# Mutating a minibinder against a fungal cupin

The target was a cupin type-2 domain-containing protein from leotiomyceta.

Target sequence: MSSQELPHPKRFITDHDAEGKAIFNTSIPEEVPAKIIGCGDKFFLGYTTTESPVEFAGNKDIESYGRYLENLPGVVIPGGTVLRFVDMRPGGVSPMHRTVSLDYGVVLEGQVIVRLDSGESRLMRRGDVTIQRGTMHEWENASKTEWARMMYVLQDSKPLTVGGKELGEDYGKGMEDVRPSGN

Starting binder: QYSDAELDALVERSYERYIENPDSPELRRDYRDYLQMAYRRVKERRARGDDENDEFVEKYGGMFI

Backbone model:
Amino acid sequence: MSSQELPHPKRFITDHDAEGKAIFNTSIPEEVPAKIIGCGDKFFLGYTTTESPVEFAGNKDIESYGRYLENLPGVVIPGGTVLRFVDMRPGGVSPMHRTVSLDYGVVLEGQVIVRLDSGESRLMRRGDVTIQRGTMHEWENASKTEWARMMYVLQDSKPLTVGGKELGEDYGKGMEDVRPSGN
Amino acid sequence: QYSDAELDALVERSYERYIENPDSPELRRDYRDYLQMAYRRVKERRARGDDENDEFVEKYGGMFI
């Protein structure tokens, strides 16, 4: 029996009417569109902000988010936040990598392993949270048969220096992008 | 260097082998290594501005989370 993909998430954006009462803004469709990435994993841009504190006047945040839906942002928006969902196919593994950011990550469905470059790892179940503090990590869907969903909220961070070395964006070691030498 | 088509096939083939035998650390490592190779290629193309209308970049470019 094949694994069943998860339904696309919905997100509900609030607004105010002319009298200041709270309503829902429906200018952007409430189902978040998927971008297929990697080996069939799904990426969903759930919201963005571009400044702190956030400016709601003139629906600046909603308008900016709408533009990003047409031209996706990087992982982190300087001065702002990115909320995203990631659906990981059974057994899927992300690259080992680091971004200069504070990342809240929560398991919404399934079970996910976070591994750090120290070799330490944690199995996360639904509702468990990581707080990534600019750390080198990879994600793995712990199920070989079921899809998993993570939700992430990311904000930029100041650079961190450890042992005299500034820790910037980085990708872990892997095979070189060449064929192995023949034997 | 593998062509884009060759590397894409290696990523998919290594995933299939790994899922069929998920207790093999060697098969898991192969899958992870080919994925990392594909992501490095995307980073390289983006850095030199050689990524417009690039199907390989489109497929692999969203996994840096």

All structures and outcomes here were computed, with each mutation judged by a predicted interface and never by experiment.

## Y34F, L35Y and Y60D

We began with Y34F, L35Y and Y60D, which the calculation disfavored. The binder's Leu35 had rested against target Cys39 and its Tyr60 against target Gly38, while Tyr34 had no steady partner. The mutant could not be placed reliably, so we could not tell which mutation did the harm. The starting binder remained the working design.

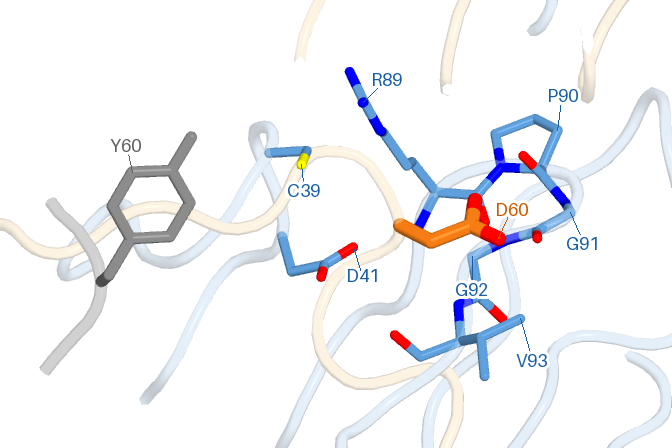
Y60D, with the mutant laid onto the earlier pose near target Cys39, Asp41 and Arg89 to Val93, showing the old side chain in gray, the new in orange and the target in blue. Each close-up shows one of several predicted models, with close polar atoms joined by dashes; the text counts only contacts that most of the models share.

## E58Y

E58Y was predicted to be tolerated, without gain. In the binder's third helix, Glu58 had formed a salt bridge with target Lys35. Tyrosine instead leaned on that lysine and hydrogen-bonded to it through the backbone, perhaps an even trade. Glutamate stayed.

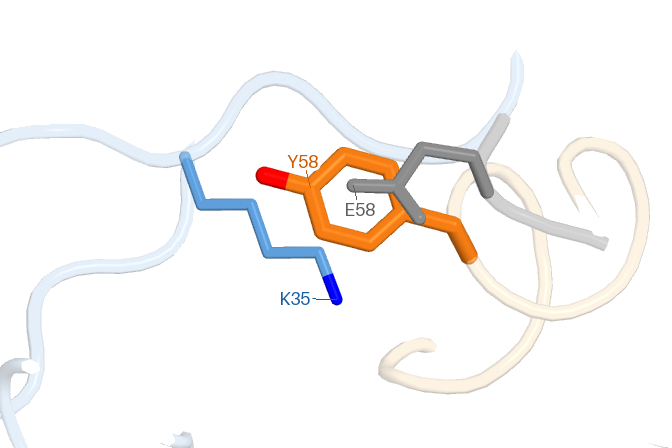
E58Y beside target Lys35.

## E6D

With E6D, the modelled interface was essentially unchanged. Neither acid held a steady target contact from this spot in the binder's first helix, so shortening the side chain presumably cost little. We kept Glu6.

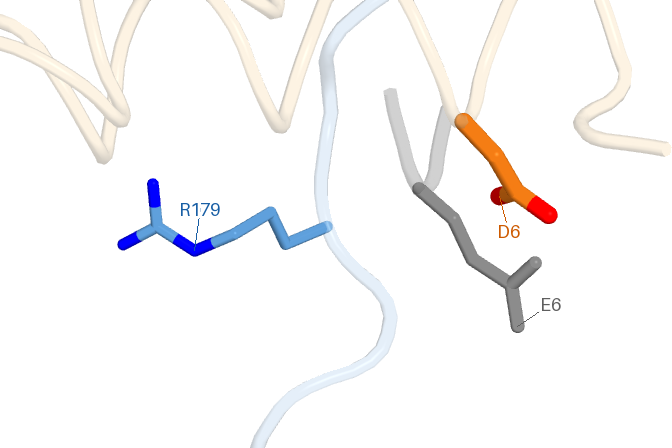
E6D with target Arg179.

## R41N

R41N was predicted to impair binding and was dropped. The binder's Arg41, in the second helix, had no steady target contact, and the mutant had no dependable pose, so the contacts offered no explanation. Lost charge or asparagine's weaker taste for helices may have mattered.

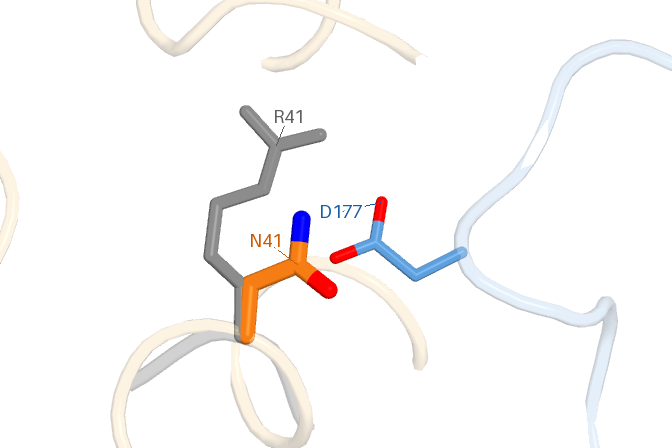
R41N near target Asp177, with the mutant laid onto the earlier pose.

## Y31V

The calculation was indifferent to Y31V. The binder's Tyr31 had lain against target Val93, a contact the shorter valine lost, while binder Gln36 picked up target Gly172. The ring seemed dispensable here, but removing it brought no advantage, and it stayed.

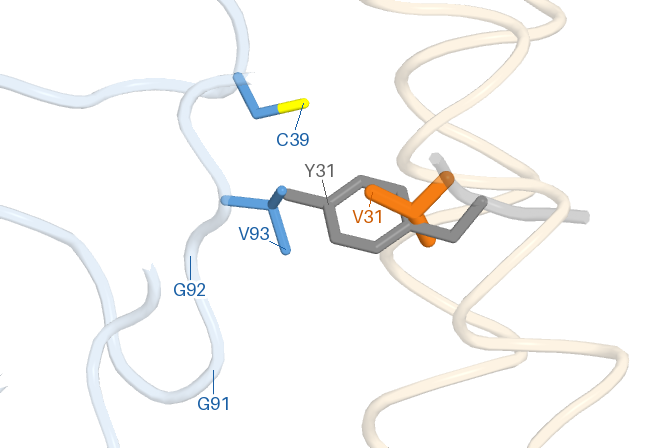
Y31V with target Cys39, Gly91, Gly92 and Val93.

## L35H, M63G and F64Y

Together, L35H, M63G and F64Y were predicted to be severely damaging. The binder's Leu35 had touched target Cys39, and in its tail, Met63 had met target Ile37 and Gly38, and Phe64 target Tyr171. Three hydrophobic contacts' worth of chemistry had changed at once, but without a trustworthy pose no single mutation could be blamed. We set the mutant aside.

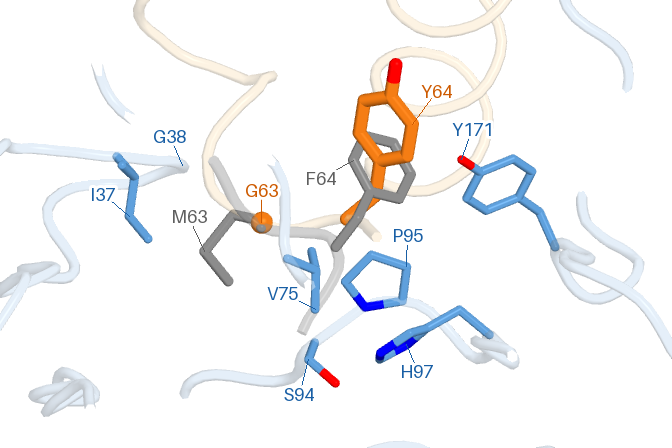
M63G and F64Y, laid onto the earlier pose, near target Ile37, Gly38, Pro95 and Tyr171.

## E58F

E58F came out neutral in the calculation. Phenylalanine gave up the salt bridge to target Lys35 and found no steady replacement, although binder Lys43 now paired with target Glu169. As with tyrosine, the bridge looked expendable. The working design was unchanged.

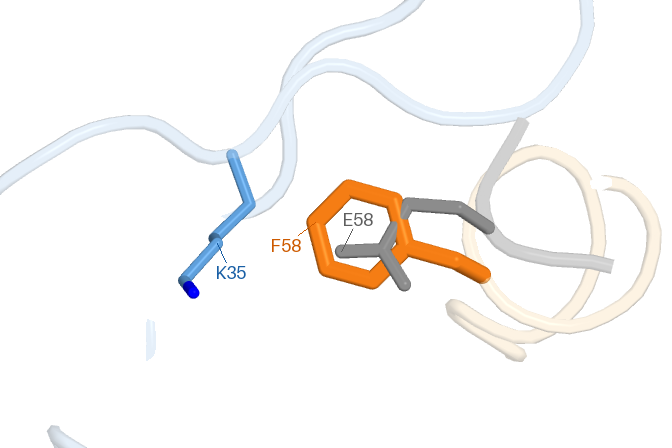
E58F beside target Lys35.

## R32K

R32K improved the modelled interface. In the binder's second helix, Arg32 had paired with target Glu138 but also sat near the like charge of target Arg115. Lysine kept the salt bridge, no longer crowded Arg115 and settled against target Val93, while binder Tyr2 gained target Pro180. The slimmer cation probably fitted this mixed-charge patch better. This mutant became the working design.

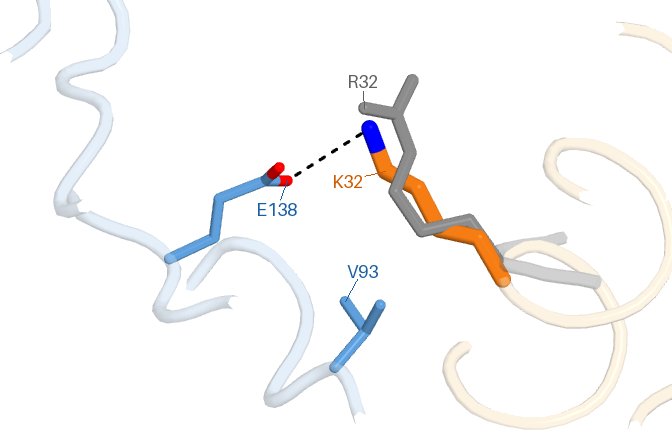
R32K with target Val93 and Glu138.

## R40N, K43M and I65V

The calculation favored R40N, K43M and I65V, and all three were carried forward. The binder's Arg40 had only grazed the target loop from Tyr171 to Met175, whereas asparagine lay against Tyr171 and hydrogen-bonded to the Gly172 backbone. Binder Met43 kept lysine's contact with target Tyr171 and added Glu169. At the binder's terminus, valine preserved isoleucine's backbone hydrogen bonds to target His97, His137 and Trp139, and its packing with Tyr152 and Leu154.

Elsewhere, binder Glu44 gained a hydrogen bond to target Tyr171, while binder Arg28 lost its bridge to target Glu138. A closer fit along the Tyr171 loop was a plausible cause, though no mutation was tested alone.

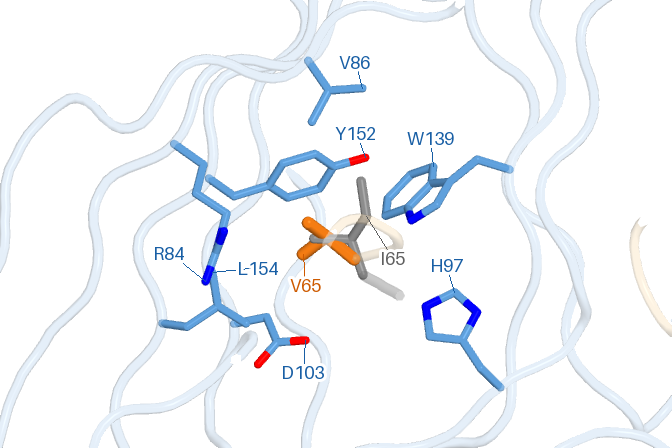
I65V among target Arg84, His97, Trp139, Tyr152 and Leu154.

## Y39H, Y60F and F64Y

With Y39H, Y60F and F64Y, the modelled interface deteriorated. The binder's Tyr39 had spanned target Pro95, His97 and Tyr171, but the smaller histidine reached only Pro95. Binder Phe60 still touched target Gly38. Binder Tyr64 retained target Ile37, Ser94 and Pro95, adding Cys39, Phe43 and His97. The losses at position 39 made it the likeliest suspect, without proving it, and the mutant was discarded.

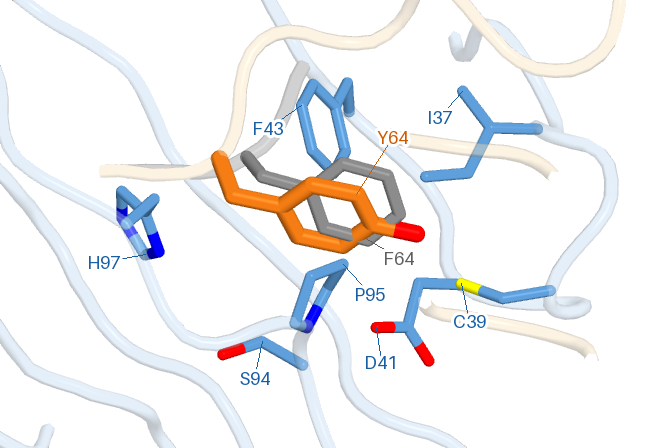
F64Y among target Ile37, Cys39, Phe43, Ser94, Pro95 and His97.

## M37A, R41W and F64D

M37A, R41W and F64D were strongly disfavored by the calculation and were not kept. In the working design, Met37 lay against target Met175 and Asp177, Arg41 now formed a salt bridge with that aspartate, and Phe64 touched target Ile37, Ser94 and Pro95. The mutant had no reliable placement. Trimming the methionine, removing the cation or putting an acid on a largely nonpolar surface could each have contributed.

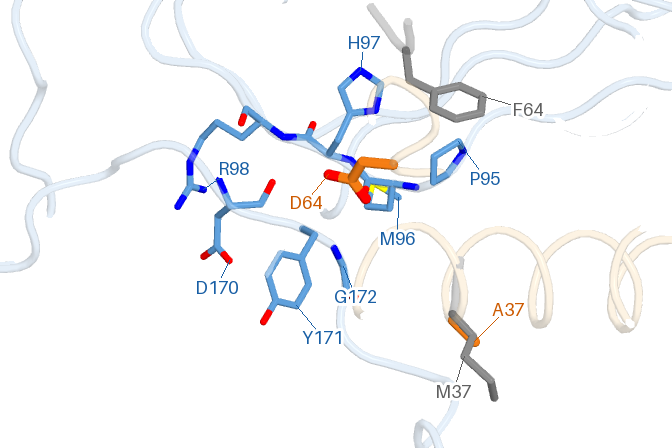
F64D and M37A, laid onto the earlier pose, with target Pro95 to Arg98 and Asp170 to Gly172.

## E58Q

E58Q was predicted to leave binding about the same. Glutamine exchanged the salt bridge and packing with target Lys35 for a backbone hydrogen bond, and the binder's tail rearranged some contacts. Once more, charge at this position seemed to matter little. Glu58 was retained.

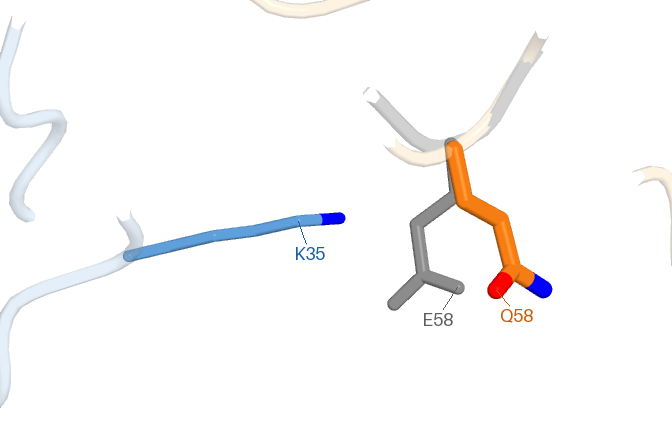
E58Q beside target Lys35.

## I19D, K32Y and M37R

I19D, K32Y and M37R were predicted to be damaging, so the working design stood. The binder's Ile19 had touched target Pro90 and Lys144, and its Met37 target Met175 and Asp177. Neither charged replacement held a steady contact. Binder Tyr32 gave up the salt bridge to target Glu138, but hydrogen-bonded to that residue and the Met96 backbone, and lay against Pro95. The pose shifted, and binder Tyr18 lost its packing with target Gly91 and Lys144. Apparently the new contacts did not repay the losses.

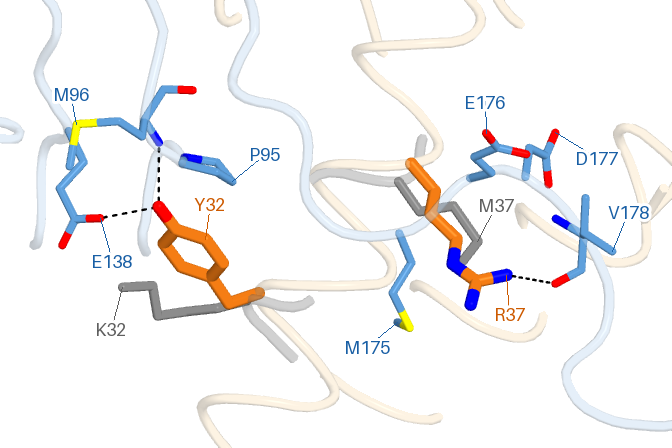
K32Y and M37R with target Pro95, Met96, Glu138 and Met175 to Val178.

## F64Y

On its own, F64Y was predicted to be advantageous, and it joined the working design. The binder's tyrosine kept target Ile37, Ser94 and Pro95 and also reached Phe43, although binder Tyr18 lost a hydrogen bond to target Gly91. The slightly longer side chain may have filled the site better. Since the Y39H, Y60F and F64Y mutant shared this background, its setback probably arose from one or both of the other mutations.

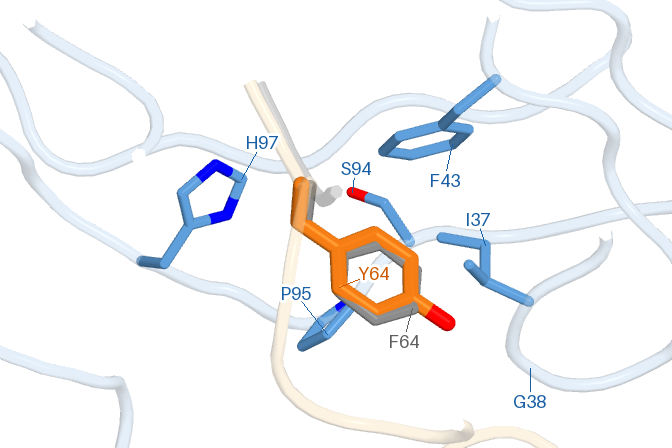
F64Y among target Ile37, Phe43, Ser94, Pro95 and His97.

## R28K, L35H and M63G

R28K, L35H and M63G were predicted to improve binding and were adopted. Binder Lys28 kept arginine's salt bridge to target Glu140 but lacked one to Glu138, and lay near the like charges of Arg115 and Lys144. Binder His35 preserved leucine's contacts with target Ser94 and Pro95 and added a hydrogen bond to the Val93 backbone. Binder Gly63 surrendered methionine's packing with target Ile37, Phe43 and Leu72. Elsewhere, binder Tyr18 regained its bond to target Gly91, and binder Lys32 again neared target Arg115.

The histidine's hydrogen bond may have helped, but the credit could not be divided. Notice that L35H, M63G and F64Y, so damaging in the starting binder, were now all present. Their effect evidently depended on the surrounding sequence.

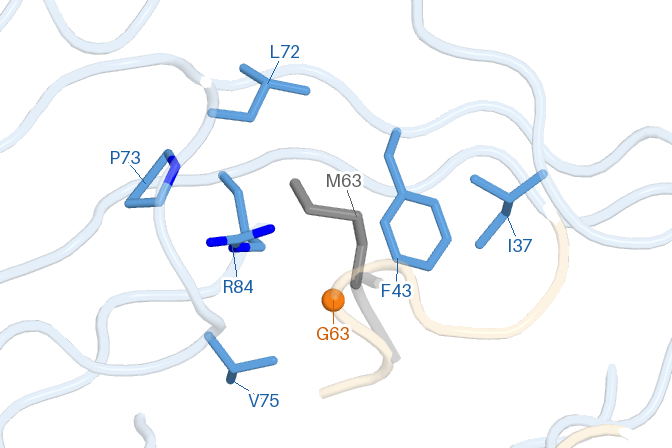
M63G near target Ile37, Phe43, Leu72, Val75 and Arg84.

## What the predictions favored

That last mutant was the best overall, far ahead of the start in the calculation and with a confidently modelled interface. It carried R28K, R32K, L35H, R40N, K43M, M63G, F64Y and I65V.

Final binder: QYSDAELDALVERSYERYIENPDSPELKRDYKDYHQMAYNRVMERRARGDDENDEFVEKYGGGYV

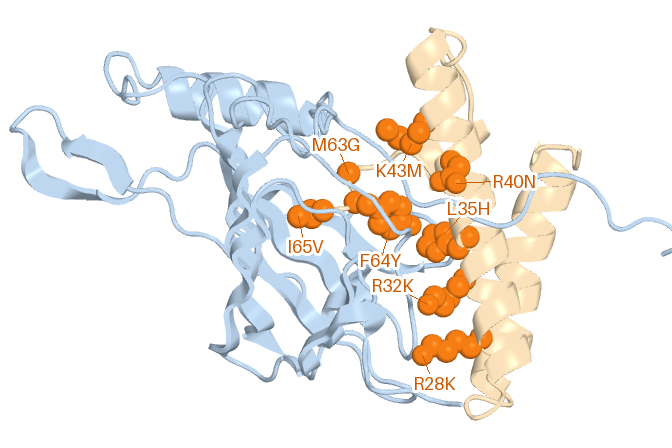
The final complex, with the target in pale blue, the binder in pale orange and side chains that differ from the start as orange spheres.

The predictions favored a second helix that followed two target loops. Along target Val93 to Met96, the binder offered His35 and Gln36 for backbone hydrogen bonds and Tyr39 for packing. Along target Glu169 to Asp177, it offered a short polar Asn40, nonpolar Met37 and Met43, and the positive Arg41. Lysine at binder position 32 suited target Glu138, with Lys28 facing target Glu140, while the first helix laid Tyr15 and Tyr18 against target Arg89 to Gly91.

In the tail, the calculation preferred tyrosine at binder position 64, beside target Ile37 and Pro95. A small hydrophobic residue at 65 rested against target Tyr152 and Leu154, its backbone bonded to His97, His137 and Trp139. Only R32K and F64Y earned their predicted gains alone, and binder positions 6, 31 and 58 tolerated the substitutions tried.

The clearest thing to avoid was asparagine in place of binder Arg41. Charges at binder positions 19, 37, 60 and 64, alanine at 37 and histidine at 39 also appeared only in disfavored mutants, though always alongside other mutations. They deserved caution and a separate test, because mutations disfavored in one background could belong to the favored design in another.